Researcher: A methionine on one strand of the target sits in the middle of this site. The target is a PRC-barrel domain-containing protein from Methanosarcinales, with this sequence: MAKVFAKNLSNKQVMATDGTELGVLNNIVMDGKTGELEDLIVKPDIGLDTSKYQKDGQYIIVPFESVSAIKDYIVVDKTMAKGLPFDRD

The starting design is a 69-residue minibinder: MKKFYGVIHVDEDGNPSATLEGPDGKSYFSAKDFRIRLPKEDRPEFIRELKKEFGIPDDVILDIDFVDN

Modeller: Every structure and change in binding here is predicted rather than measured.

Researcher: Does Asp11Glu, in the binder's first strand, cost us anything in binding?

Modeller: No cost; predicted binding holds. Neither acidic side chain keeps a steady contact with the target, so the extra length probably has little to act on. The starting design stays.

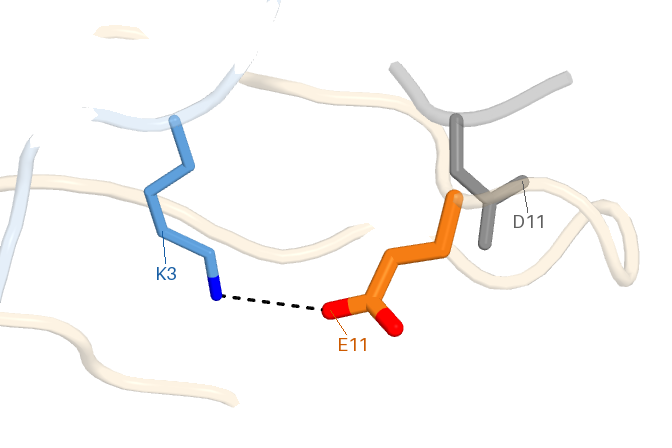
Asp11Glu near target Lys3, with the old side chain gray, the new one orange and target residues blue. Throughout, dashed lines are the polar contacts of just the one model drawn; the text goes by what most predictions agree on, which may be fewer bonds.

Researcher: What is the expected binding outcome of Arg35Asn + Asp42Pro?

Modeller: Probably diminished binding, so both are dropped. In the fourth strand, Arg35 lies against target Asn27 and Val29 and pairs with target Asp56, while Asp42 forms a salt bridge with target Lys33. The variant cannot be placed reliably. Proline may disturb the binder's helix, but the two effects are not separated.

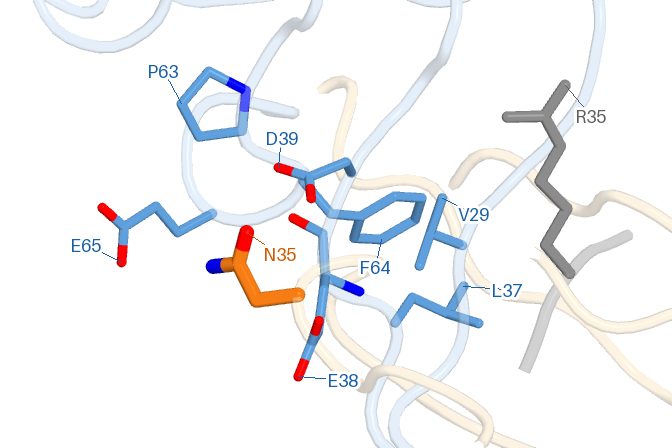
Arg35Asn laid onto the earlier pose, with target Val29, Glu38 and Asp39.

Researcher: Is the Phe29Gln + Ile36Phe variant predicted to bind more strongly?

Modeller: No, it appears to bind more weakly and is set aside. Phe29, in the third strand, covers target Leu9 and Ile70, and Ile36 only grazes target Met30 and Gly32. The new contacts are uncertain. Polar glutamine may suit that greasy patch poorly, or the ring at 36 may crowd its neighbours.

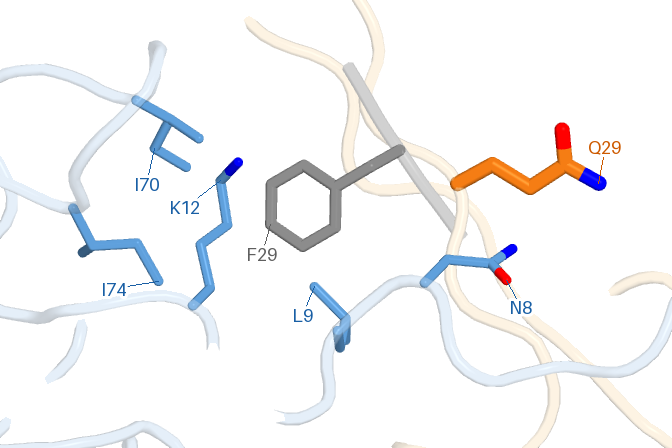
Phe29Gln laid onto the earlier pose, with target Leu9, Ile70 and Ile74.

Researcher: Does Ala18Phe + Arg35Thr make this a weaker binder?

Modeller: No, computed binding is about unchanged, and neither is kept. In the second strand, Ala18 just brushes target Met30, whereas phenylalanine reaches target Ile28, Met30 and Leu37. Thr35 gives up the salt bridge, hydrogen-bonds to target Asn27 and retains the backbone bonds to target Ile28 and Met30. Binder Phe29 gains packing while Phe4 and Phe34 lose some, so gains and losses may cancel.

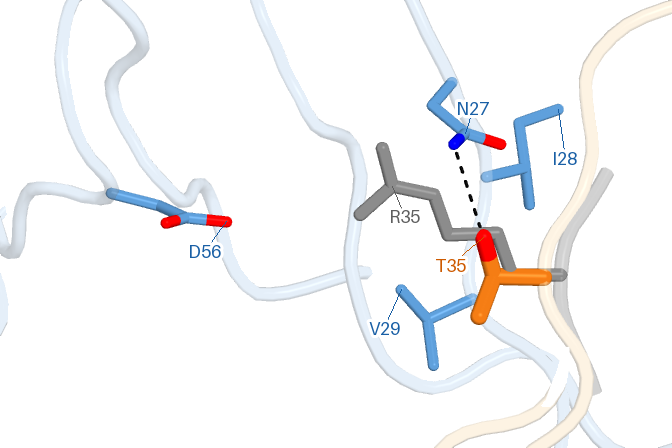
Arg35Thr with target Asn27, Ile28, Val29 and Asp56.

Researcher: Up, down, or flat: how does Arg35Lys + Asp42Glu affect binding?

Modeller: Up, in the prediction, making this the best design so far. Lys35 loses the bridge to target Asp56 but keeps the backbone bonds and extends its packing to target Ile41. Glu42 preserves the bridge to target Lys33, though binder Leu38 slips off that lysine. Lysine's flexible stem or glutamate's longer reach may fit better; neither can be credited alone.

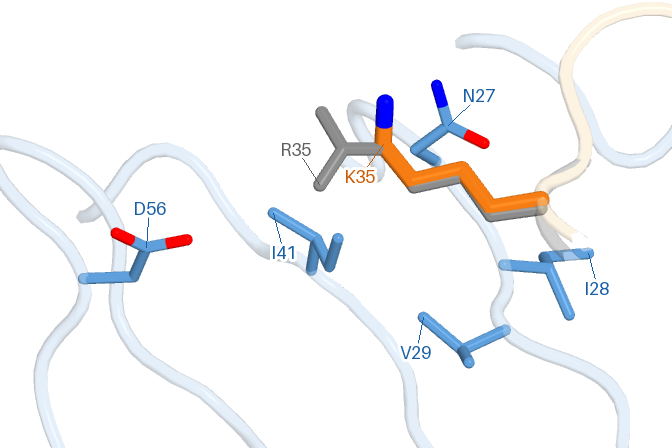
Arg35Lys with target Asn27, Val29, Ile41 and Asp56.

Researcher: On that new background, does Tyr5Asp cost us anything?

Modeller: Yes, a great deal of predicted binding is lost, so tyrosine stays. This loop residue rests against target Gly35 and Glu36, and with aspartate no dependable arrangement emerges. A negative charge beside that glutamate is plausibly repelled, and it offers little nonpolar surface.

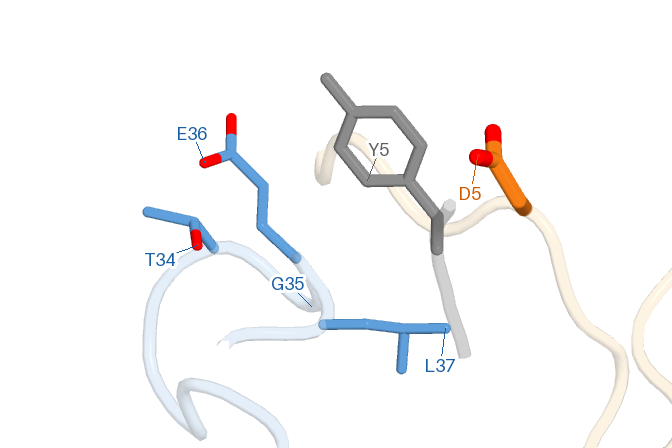
Tyr5Asp with target Thr34, Gly35, Glu36 and Leu37.

Researcher: What is the expected outcome of Gly6Asn?

Modeller: Probably greatly diminished binding, so glycine is retained. Its backbone hydrogen-bonds to that of target Gly35, while the asparagine variant has no trustworthy placement. Such a close approach may leave no room for a side chain, or need backbone angles that favor glycine.

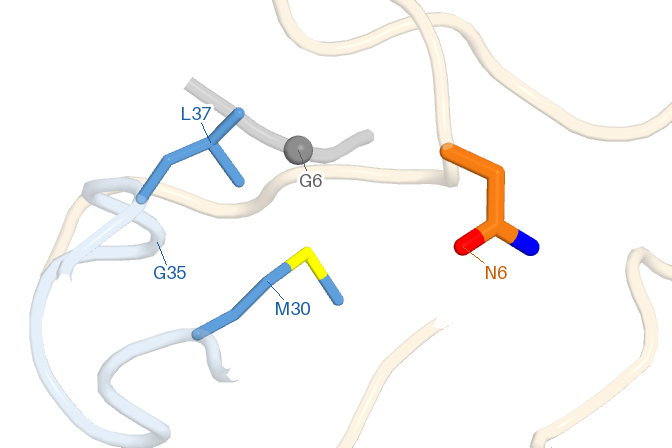
Gly6Asn laid onto the earlier pose, with target Met30, Gly35 and Leu37.

Researcher: Is Ser27Tyr + Phe29Leu predicted to bind more strongly?

Modeller: Yes, it appears to, and it becomes the best design so far. Ser27 has no lasting contact, but tyrosine lies against target Lys7, Leu9 and Ile70 and hydrogen-bonds to the Ile70 backbone. At 29, leucine keeps target Leu9 and trades Lys7 and Ile70 for Ile28. Binder Lys26 gains a backbone bond to target Lys7 as binder Ser30 loses its backbone pairing. The smaller leucine may make room for the tyrosine, though the gain belongs to the pair.

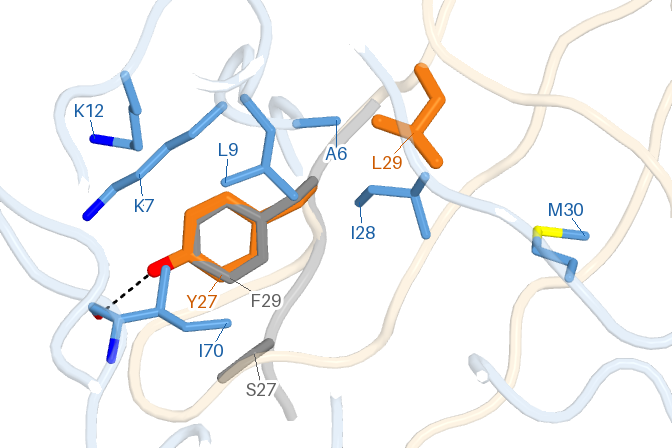
Ser27Tyr + Phe29Leu, with the old binder laid onto the new pose beside target Lys7, Leu9, Ile28 and Ile70.

Researcher: Does Asp24Asn + Ile36Lys make it a weaker binder?

Modeller: Yes, far weaker as modelled, and both are discarded. Loop residue Asp24 forms a salt bridge with target Lys7, and Ile36 sits at the fringe of target Met30 and Gly32. How the variant docks is unclear. Neutralizing the aspartate, putting a charge near the methionine, or both could be responsible.

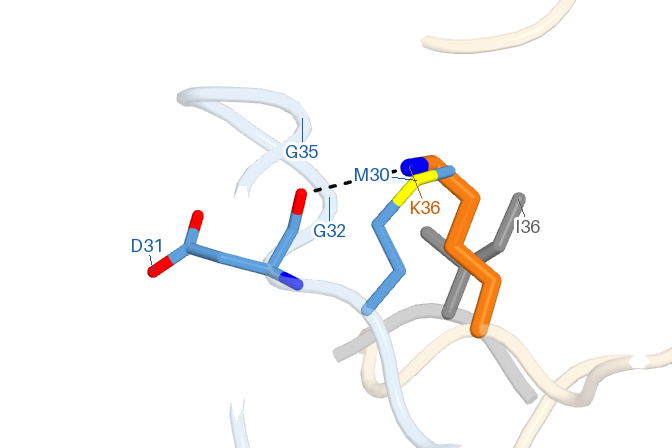
Ile36Lys with target Met30, Asp31, Gly32 and Gly35.

Researcher: Up, down, or flat for Tyr5Ile?

Modeller: Flat, by prediction, so Tyr5 remains. Isoleucine leans on target Glu36 just as tyrosine does. Taken with the aspartate result, this suggests the position needs uncharged bulk but not necessarily a ring.

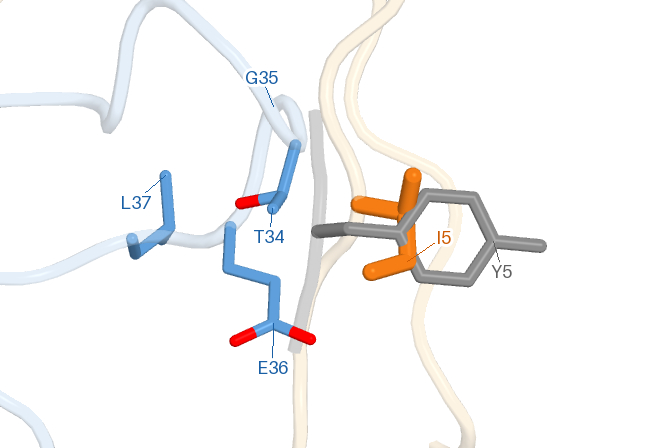
Tyr5Ile with target Gly35, Glu36 and Leu37.

Researcher: Does Ser17Tyr cost us any binding?

Modeller: No, it gains predicted binding and is carried forward. Neither side chain at this second-strand position holds a steady target contact in this comparison. Elsewhere, binder Tyr28 gains packing against target Asn8 and a backbone bond to target Leu9. The benefit may be indirect, since the contacts at 17 do not explain it.

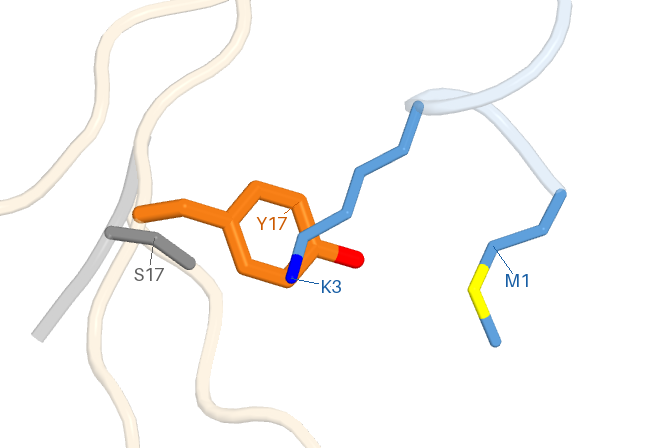
Ser17Tyr with target Met1 and Lys3.

Researcher: What outcome is expected from Leu38Met?

Modeller: Probably diminished binding, so leucine stays. In the best design so far, this loop residue touches target Gly32 and, once again, Lys33. Methionine keeps only the glycine contact, and binder Tyr28 comes away from target Asn8. Branched leucine may fit this turn better than a flexible, unbranched chain.

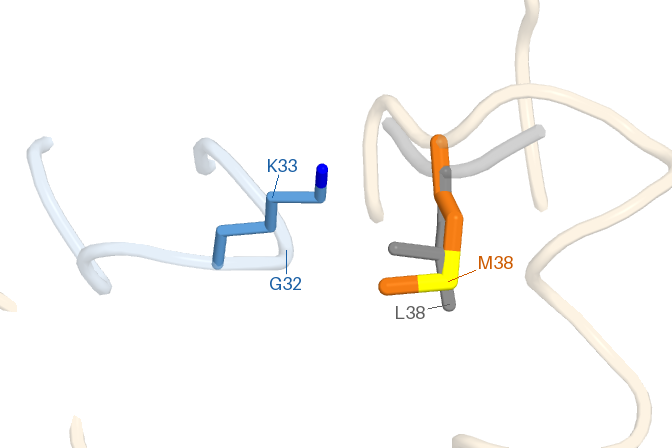
Leu38Met with target Gly32 and Lys33.

Researcher: Is the Tyr28Phe variant predicted to bind more strongly?

Modeller: No, it appears comparable and is not adopted. Phenylalanine preserves the backbone bonds to target Lys7 and Leu9 and the packing against Asn8, and adds target Ala6. The tyrosine hydroxyl seems dispensable.

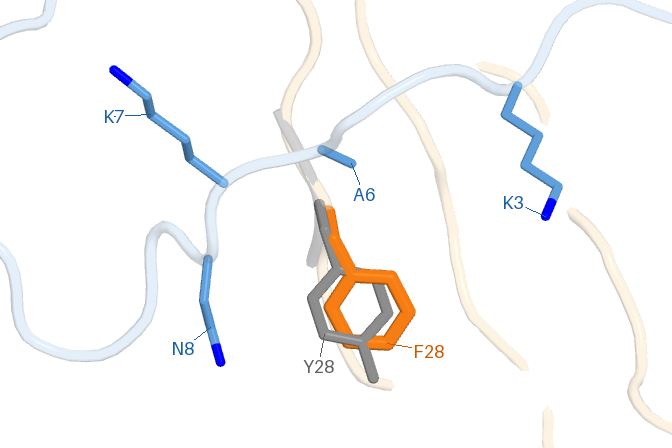
Tyr28Phe with target Lys3, Ala6, Lys7 and Asn8.

Researcher: Does Tyr27Gly weaken the binder?

Modeller: Yes, it is predicted to be weaker, so Tyr27 is kept. Glycine only skims target Ala6, Lys7 and Leu9, losing the ring's packing and the hydrogen bond to target Ile70. This single substitution supports a contribution from the tyrosine itself, although glycine may also loosen the strand.

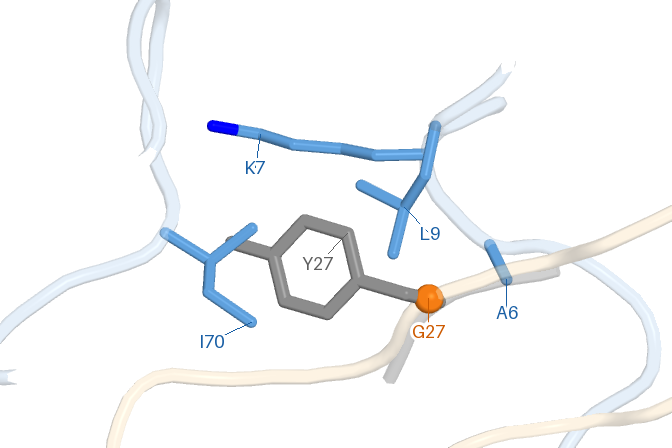
Tyr27Gly with target Ala6, Lys7, Leu9 and Ile70.

Researcher: Up, down, or flat: what does Tyr28Gln do to binding?

Modeller: Flat, as computed, leaving Tyr28 in place. Glutamine keeps the backbone bond to target Lys7 but loses the one to Leu9 and the packing against Asn8. Those contacts apparently matter little, and this position looks tolerant.

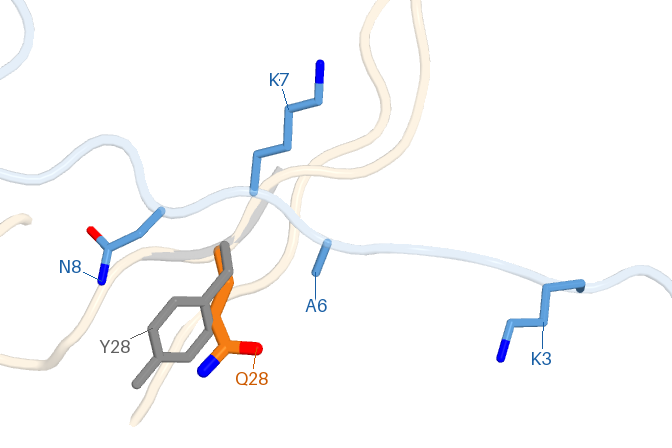
Tyr28Gln with target Lys3, Ala6, Lys7 and Asn8.

Researcher: Does Leu38Val cost us anything?

Modeller: Yes, predicted binding is lost, and Leu38 remains. Where leucine meets target Gly32 and Lys33, the shorter valine hardly reaches the glycine. Binder Tyr28 again leaves target Asn8, and new contacts from binder Ala18 and Val67 do not make up the difference. With methionine also unfavorable, both reach and shape seem to count.

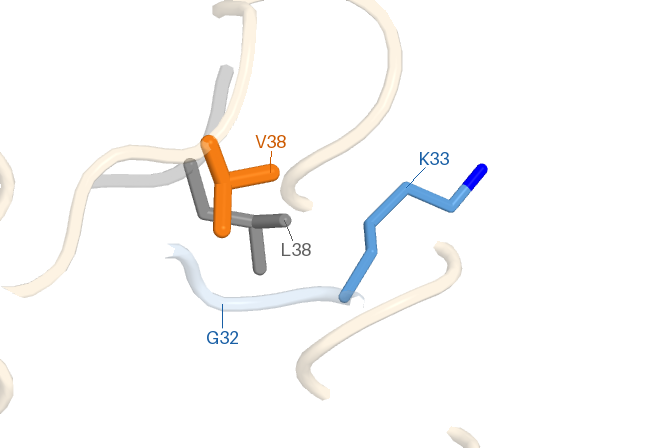
Leu38Val with target Gly32 and Lys33.

Researcher: What is the expected binding outcome of Ala18Leu?

Modeller: Probably improved binding, giving a new best design so far. Alanine scarcely reaches target Met30, while leucine settles against target Ile28. Binder Asp33 and Leu38 lose packing against target Ser10 and Lys33, respectively. Leucine plausibly fills a hydrophobic gap. Phenylalanine here brings no predicted gain, but it comes with Arg35Thr on an earlier background, so size may not be the reason.

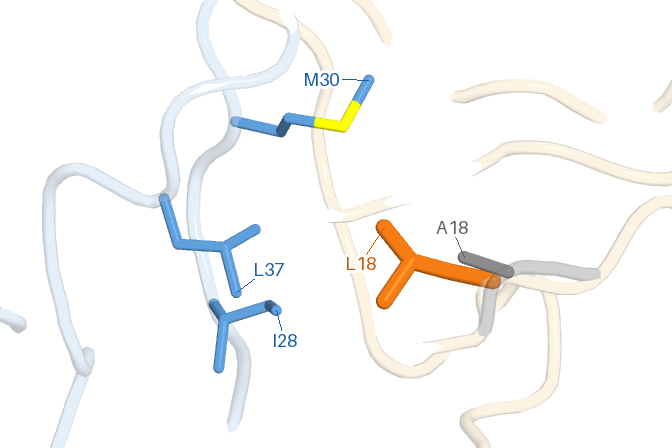
Ala18Leu with target Ile28, Met30 and Leu37.

Researcher: Which design is best overall?

Modeller: That last one, carrying Ser17Tyr + Ala18Leu + Ser27Tyr + Phe29Leu + Arg35Lys + Asp42Glu. It is predicted to bind far better than the start, with a confidently modelled interface in which Tyr17 now touches target Ala2 and Lys3.

Its sequence is: MKKFYGVIHVDEDGNPYLTLEGPDGKYYLSAKDFKIRLPKEERPEFIRELKKEFGIPDDVILDIDFVDN

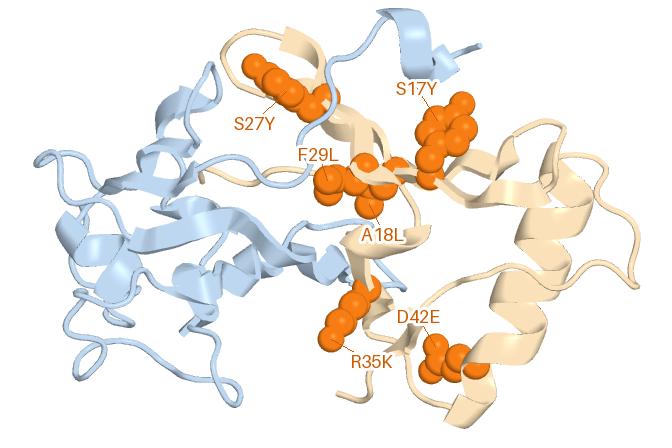
The whole final complex, with the target pale blue, the binder pale orange and side chains that differ from the start as orange spheres.

Researcher: What does this target want from a binder?

Modeller: The predictions favor backbone pairing supported by fitted, mostly nonpolar side chains. Binder Phe4 and Gly6 pair with target Leu37 and Gly35, binder Lys26 and Tyr28 with target Lys7 and Leu9, and binder Lys35 and Arg37 with the stretch around target Met30.

Around that framework, they favor leucine at binder position 18 against target Ile28, and tyrosine at 27 with leucine at 29 over target Leu9, Ile28 and Ile70. They also favor tyrosine at 17, uncharged bulk at 5, leucine at 38, and Lys35 together with Glu42, whose charge complements target Lys33. Binder positions 11 and 28 tolerate the substitutions tried.

They disfavor aspartate at 5, replacing Gly6 with asparagine, stripping the side chain from 27, and methionine or valine at 38. Proline at 42, glutamine at 29 and lysine or phenylalanine at 36 are also suspect, though each appears only alongside another substitution.